# Reshaping a minibinder against the SecDF P1 head subdomain

The surface covered by this binder combined a hydrophobic patch, a stretch of exposed backbone and polar loops bearing acidic side chains. It belonged to a SecDF P1 head subdomain-containing protein from Ruminococcus, and the sequence used may represent just one domain. All structures and binding effects described here were computed predictions, not measurements.

Target sequence: MKQVQTSNAELPKIYNPTNVEIRDNEDENKVIIESSQIEYVCLLDDINGMVLNMKLTADGTDKFADYTKNNIGSAVRFVINGKTVSNPYINVEITDGNINFTGDYTNEEYAAIFSEIKSK

Starting binder, 72 residues: SNVPLEIAREIAEFLKSEGVEGNPREELEEIARSAKSMDDFKRLLERYAEKYRGRPELERRLRRFIRKHFLI

In the starting model, binder Leu71 lay against the hydrophobic patch, formed by target Phe64, Phe78, Ile90, Ile94 and Ile99. Helices 1 and 3 of the binder covered the target's Tyr89 loop, while helix 4 made salt bridges to target Asp46 and Asp104. Each step applied swaps to the current lead, the best design up to that point, and was compared with it.

## Helix 4 and the tail along the target's Tyr89 loop

Step 1 made the swaps Asn2→Ser + Phe41→Leu + His69→Phe. Only His69, at the end of helix 4, had a steady contact, a backbone-to-backbone hydrogen bond with target Tyr89. The variant ranked better and became the current lead.

Phe69 kept that bond. Binder Arg64 gained contact with target Asn48 and binder Ile72 paired its backbone with target Asn100, while binder Arg67 left target Thr102. The C-terminal tail may have settled more favorably, although no single swap could be credited.

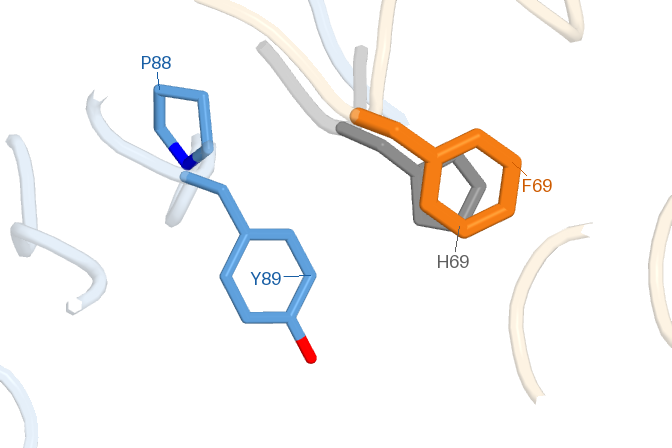
His69→Phe beside target Pro88 and Tyr89, with the old side chain in gray, the new one in orange and target residues in blue. In every panel, a dashed line is a polar contact in that particular model; some don't hold up in repeat predictions, and the text doesn't count them.

Step 2 tried Lys68→Thr + Phe70→Asn + Ile72→His. Lys68 had formed a salt bridge with target Asp104, Phe70 had rested on target Asn91, and Ile72 had touched target Asn100 and Phe101. This design scored far below the current lead and could not be placed reliably on the target. Losing a charge and the tail's flanking hydrophobic side chains offered several possible causes.

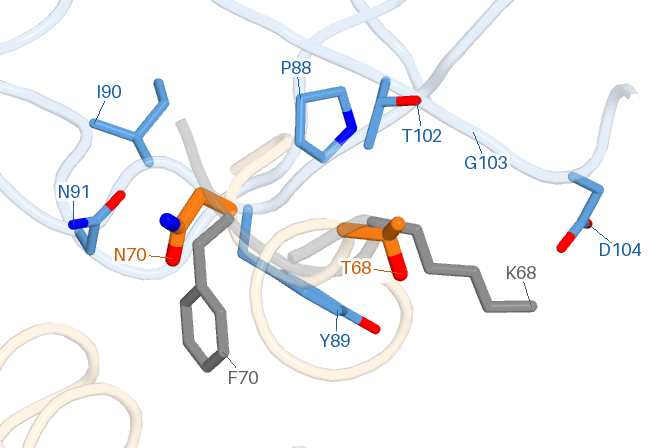
Lys68→Thr + Phe70→Asn, laid onto the earlier design's pose, near target Tyr89, Asn91 and Asp104.

In step 3 came Met38→Leu + Arg64→Pro + Phe69→Asp. Met38, in helix 3, had covered target Tyr89 and Asn91, Arg64 had reached target Asn48 and the Tyr105 backbone, and Phe69 had bonded to target Tyr89. The result ranked far worse, with no dependable binding geometry. Proline lacks the amide hydrogen that a helix needs, so it may have distorted helix 4.

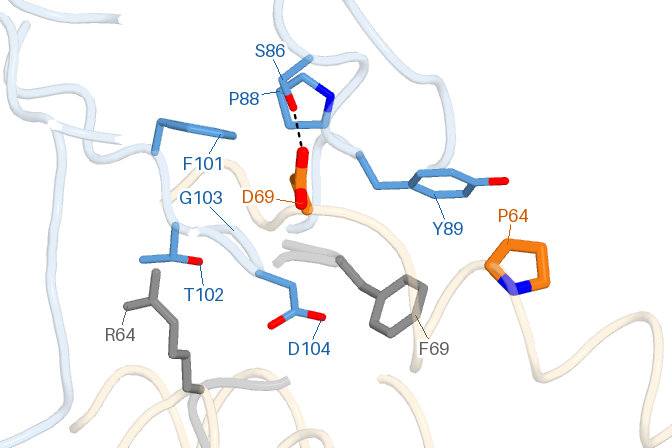
Phe69→Asp + Arg64→Pro with target Pro88, Tyr89, Thr102 and Asp104.

Step 4 combined Asp39→Lys + Phe70→Glu + Leu71→Met. Each old residue had met target Asn91: Asp39 by a hydrogen bond, Phe70 by packing, and Leu71 through its backbone while its side chain occupied the patch. The combination scored far below the current lead, and its position was uncertain. Disturbing Asn91's partners together, including a charge reversal, was a plausible cause.

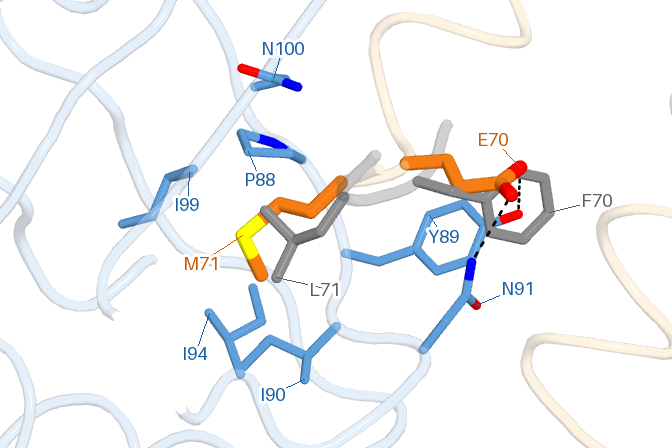
Leu71→Met + Phe70→Glu among target Tyr89, Ile90, Asn91 and Ile94.

Arg60→Gln + Arg67→Glu + Phe70→Leu made up step 5. Arg60 had grazed target Ile47 and Asn48, Arg67 had paired with target Asp46, and Phe70 had leaned on target Asn91. The design ranked far worse and yielded no trustworthy complex. Glu67 might have been repelled by target Asp46, but its effect could not be separated from the others.

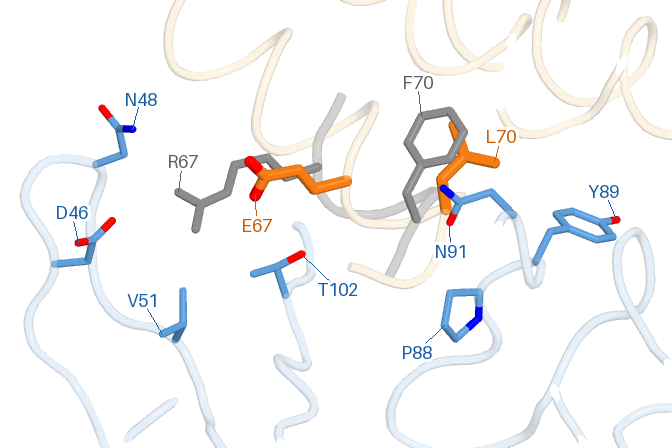
Arg67→Glu + Phe70→Leu near target Asp46, Asn48 and Asn91.

Step 6 tested Phe70→Val alone, replacing the ring that lay against target Asn91. It scored far below the current lead, again without a reliable placement. This isolated position 70 as important to predicted binding. A small, branched valine probably could not supply the broad face with which phenylalanine steadied the tail.

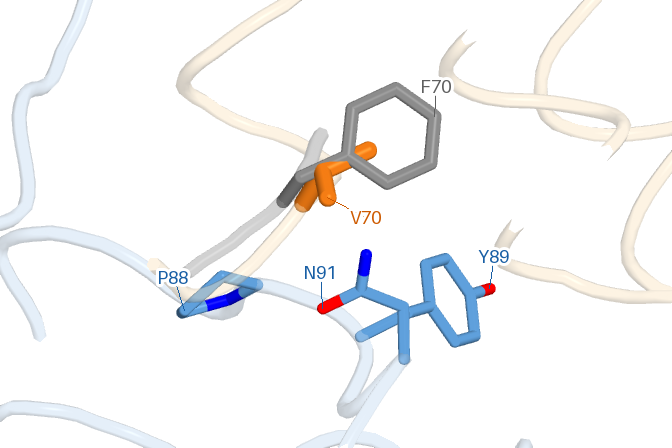
Phe70→Val beside target Pro88, Tyr89 and Asn91.

## The hydrophobic patch and its polar rim

Step 7 introduced Arg63→Trp + Phe69→Leu + Leu71→Trp. Arg63 had touched target Asn48 and Phe69 had bonded to target Tyr89. Leu71 had contacted target Phe78, Pro88, Ile90 and Ile94, with backbone hydrogen bonds to Tyr89 and Asn91. The variant ranked far worse.

Trp63 and Leu69 preserved the earlier contacts, and Trp71 additionally reached target Phe64 and Val76, but lost its backbone bonds. The bulky indole may have pushed the tail out of alignment, a cost that new contacts from binder Glu10 and Met38 did not offset.

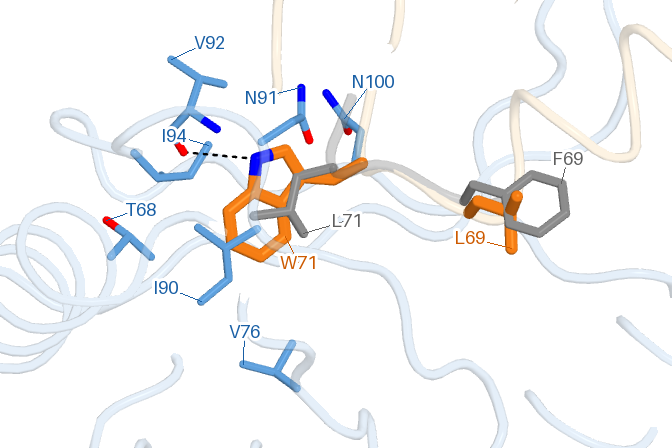
Leu71→Trp + Phe69→Leu with target Val76, Ile90, Asn91 and Ile94.

Step 8 used Arg67→His + Leu71→Met + Ile72→His, replacing residues that had engaged target Asp46, the patch and target Asn100, respectively. It scored below the current lead. Met71 spread across more of the patch and kept the backbone bond to target Asn91, but not the one to Tyr89. His67 made no salt bridge, and His72 retained only the backbone pairing with target Asn100. Wider hydrophobic contact apparently did not repay those losses.

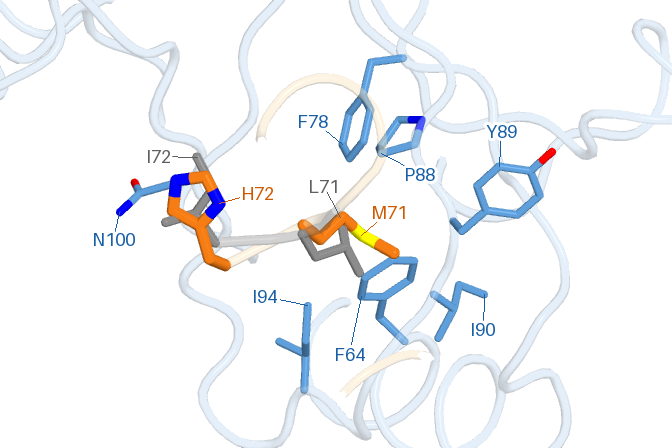
Leu71→Met + Ile72→His among target Phe64, Phe78, Tyr89 and Asn100.

For step 9, the swaps were Asp39→Glu + Lys68→Arg + Phe70→Arg. Asp39 and Phe70 had contacted target Asn91, and Lys68 had paired with target Asp104. The design ranked far worse, and its docking was unresolved. Since the first two swaps conserved charge, suspicion fell on the loss of Phe70, consistent with step 6.

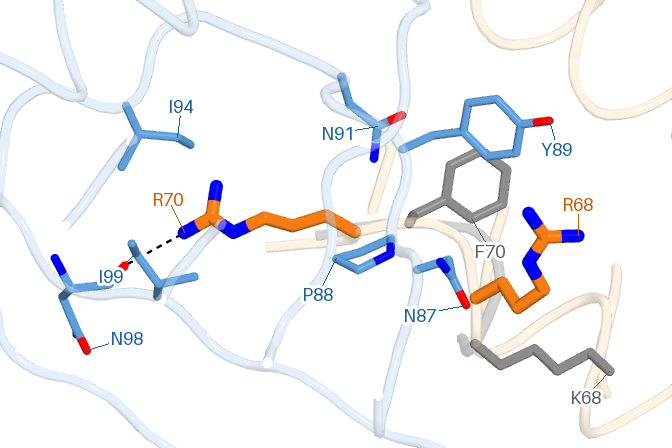
Lys68→Arg + Phe70→Arg near target Pro88, Tyr89 and Asn91.

Step 10 shortened side chains with Arg64→Thr + Arg67→Ser + Leu71→Val. The arginines had reached the target loop carrying Asp46 and Asn48, while Leu71 had filled the patch. This variant scored far below the current lead, with no well-defined bound arrangement. The replacements may have been too short to reach either surface.

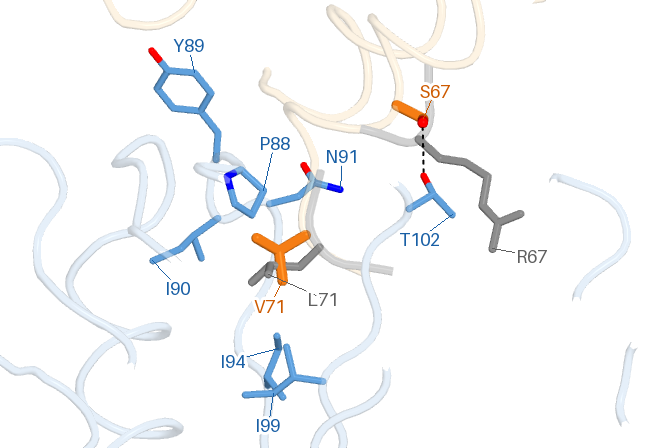
Leu71→Val + Arg67→Ser with target Ile90, Ile94, Ile99 and Thr102.

Arg67→Ser + Phe70→Glu + Ile72→Arg followed in step 11, at positions that had touched target Asp46, Asn91 and Asn100, respectively. It ranked far worse and gave no credible placement. Removing Phe70 could have sufficed, and charges on either side of Leu71 may also have made the tail harder to bury.

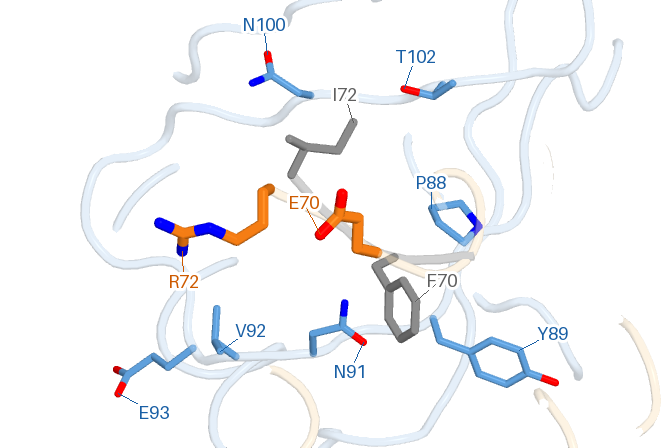
Ile72→Arg + Phe70→Glu near target Asn91, Glu93 and Asn100.

Step 12 applied Met38→Gln + Arg64→His + Leu71→Met. Met38 had lain over target Tyr89 and Asn91, Arg64 had met target Asn48 and Tyr105, and Leu71 had occupied the patch. The design scored far below the current lead, and its contacts could not be assigned with confidence. Met71 had allowed a defined complex in step 8, so the other swaps probably contributed.

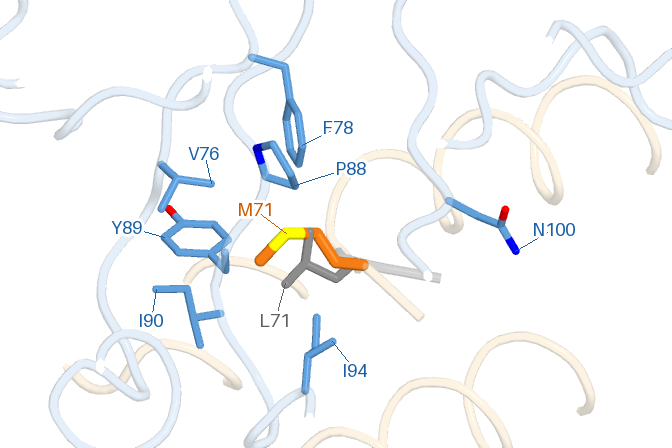
Leu71→Met among target Val76, Phe78, Ile90 and Ile94.

## The binder's two ends

Step 13 brought Lys16→Arg + Asn23→Ser + Ile72→Ala. The first two positions had no lasting target contact, whereas Ile72 had touched target Phe101 and paired with the Asn100 backbone. The variant scored above the current lead and replaced it.

The backbone of Ala72 bonded to target Asn91 instead. A smaller terminal residue may have fitted more easily beside that loop, though the other swaps could also have helped. Binder Arg67 lost its salt bridge to target Asp46, suggesting that this pairing was dispensable.

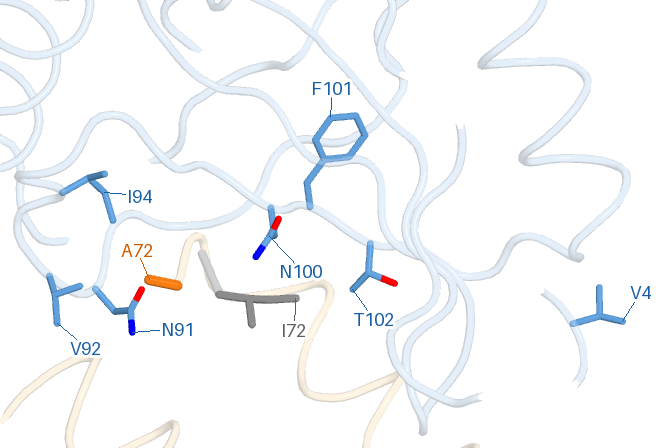
Ile72→Ala with target Asn91, Ile94, Asn100 and Phe101.

Step 14 made the single swap Pro4→Phe, at a helix 1 position that had not steadily touched the target. It ranked better and was carried forward. Phe4 made no steady contact either, although binder Met38 now reached target Gly73. The contacts did not clearly explain the gain, which may have come from a shift within the binder.

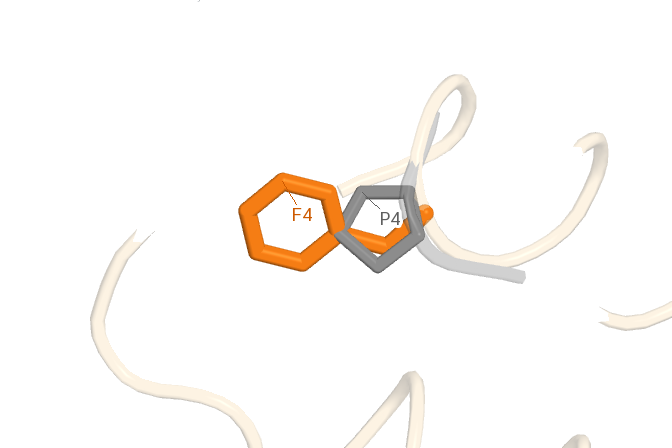
Pro4→Phe, with no target residue near enough to be drawn.

## Target Asn91 and the adjoining patch

In step 15, Asp39→Tyr replaced the helix 3 residue that had hydrogen-bonded to target Asn91 and touched Val92. The result scored far below the current lead. Tyr39 only brushed those residues, and binder Leu71 and Ala72 both lost their backbone bonds to target Asn91. The compact aspartate had probably held that asparagine in position for the tail.

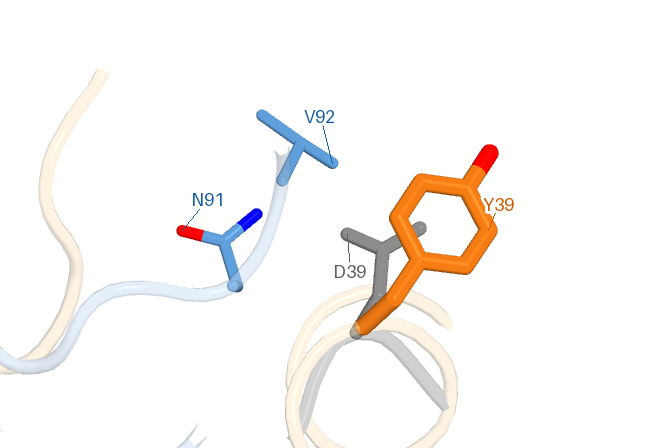
Asp39→Tyr beside target Asn91 and Val92.

Step 16 combined Ile7→Leu + Phe65→Ile + Leu71→Phe. Ile7 had rested on target Tyr89, Phe65 had skimmed target Asp104, and Leu71 had joined patch contacts to backbone bonds. This design ranked far worse.

Leu7 still met target Tyr89, and Ile65 had no steady partner. Phe71 lay in the patch, but the backbone bonds from binder positions 71 and 72 disappeared. As with tryptophan, an aromatic ring seemed to fit only by displacing the main chain.

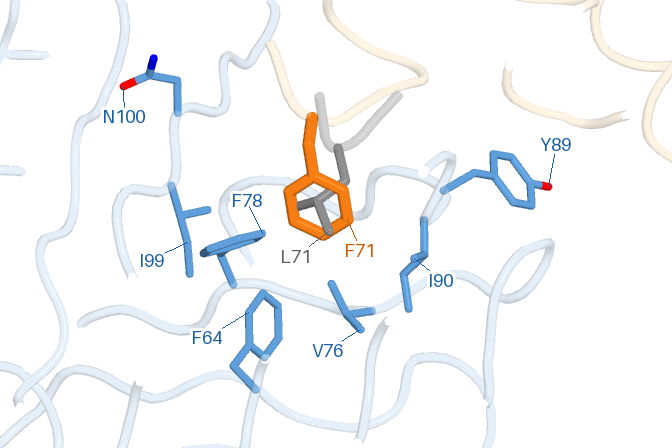
Leu71→Phe among target Phe64, Val76, Phe78 and Ile99.

## Around target Asp104 and Gly73

Step 17 tested Lys68→Ala, removing the salt bridge to target Asp104. The variant ranked about level with the current lead and was not adopted. Ala68 touched target Gly103, and the backbone of binder Arg67 bonded to target Thr102. Either these contacts compensated or the salt bridge had been worth little, as is common where water competes for charges.

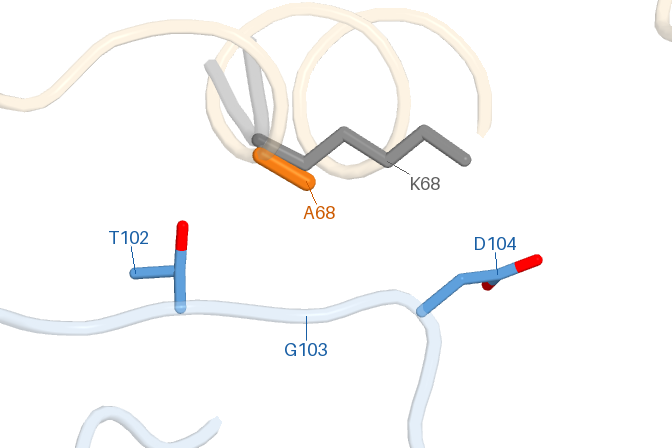
Lys68→Ala beside target Thr102, Gly103 and Asp104.

Met38→Tyr, in step 18, changed the residue covering target Gly73, Tyr89 and Asn91. It scored about the same, so Met38 stayed. Tyr38 kept those contacts and added a hydrogen bond to the target's Gly73 backbone, while binder Arg64 lost touch with target Gly49. The site appeared to have room for a ring without benefiting from it.

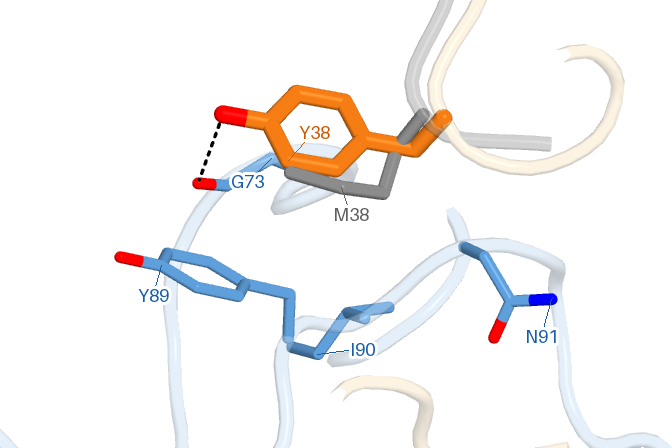
Met38→Tyr with target Gly73, Tyr89 and Asn91.

Step 19 tried Arg60→Gln + Lys68→Asn + Leu71→Phe. Arg60 had lightly contacted target Ile47 and Asn48, Lys68 had paired with target Asp104, and Leu71 had anchored the tail in the patch. The combination ranked far worse. Gln60 and Asn68 formed hydrogen bonds to target Ile47 and Thr102, respectively, but Phe71 again lacked the backbone bonds to target Tyr89 and Asn91. Gains at the rim evidently could not make up for that loss.

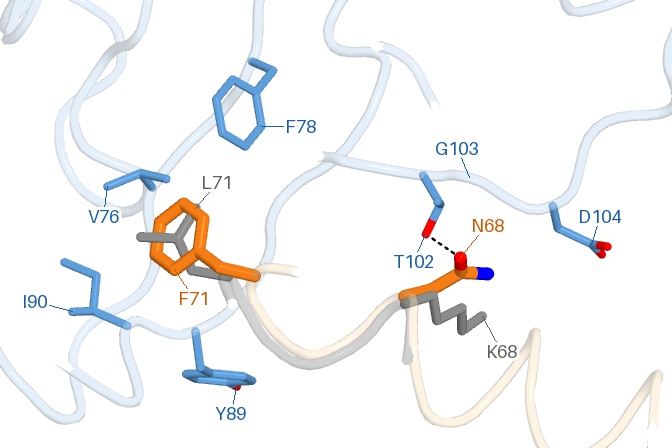
Leu71→Phe + Lys68→Asn near target Phe78, Tyr89, Thr102 and Asp104.

## The whole interface

The best design was the one from step 14, which ranked far better than the start and had a confidently predicted interface. It carried Asn2→Ser + Pro4→Phe + Lys16→Arg + Asn23→Ser + Phe41→Leu + His69→Phe + Ile72→Ala.

Final binder: SSVFLEIAREIAEFLRSEGVEGSPREELEEIARSAKSMDDLKRLLERYAEKYRGRPELERRLRRFIRKFFLA

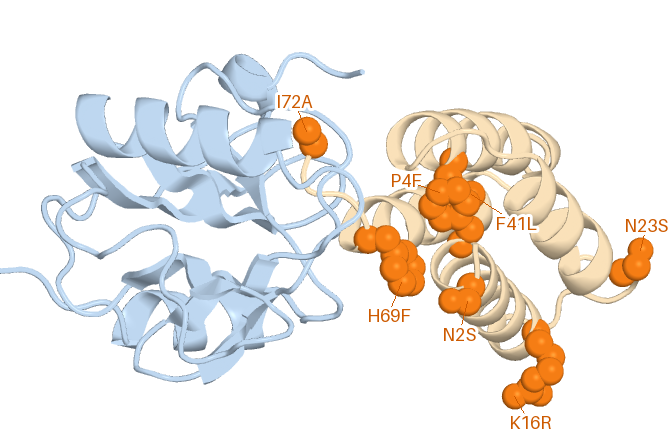
The final complex, with the target in pale blue, the binder in pale orange and side chains that differ from the start as orange spheres.

The predictions favored a binder whose tail filled the hydrophobic patch while keeping its backbone bonded to target Tyr89 and Asn91. Leucine at binder position 71 did both. Every design with valine, methionine or an aromatic residue there ranked worse, although each also carried other swaps. Single swaps supported an aromatic Phe70 and a short, hydrogen-bonding Asp39 around target Asn91. Phe69 and a small Ala72 were favored only as parts of combinations.

Around this core, binder Val3, Ile7 and Met38 gave target Tyr89 a nonpolar cover, with tyrosine tolerated at position 38. Binder Arg64 hydrogen-bonded to target Thr102 and the backbone of Asn48 and Met50 but was never tested alone, while position 68 did not need its charge. Above all, the predictions argued against replacing Phe70, putting bulk at position 39, or gaining hydrophobic contact at position 71 at the expense of the tail's backbone hydrogen bonds.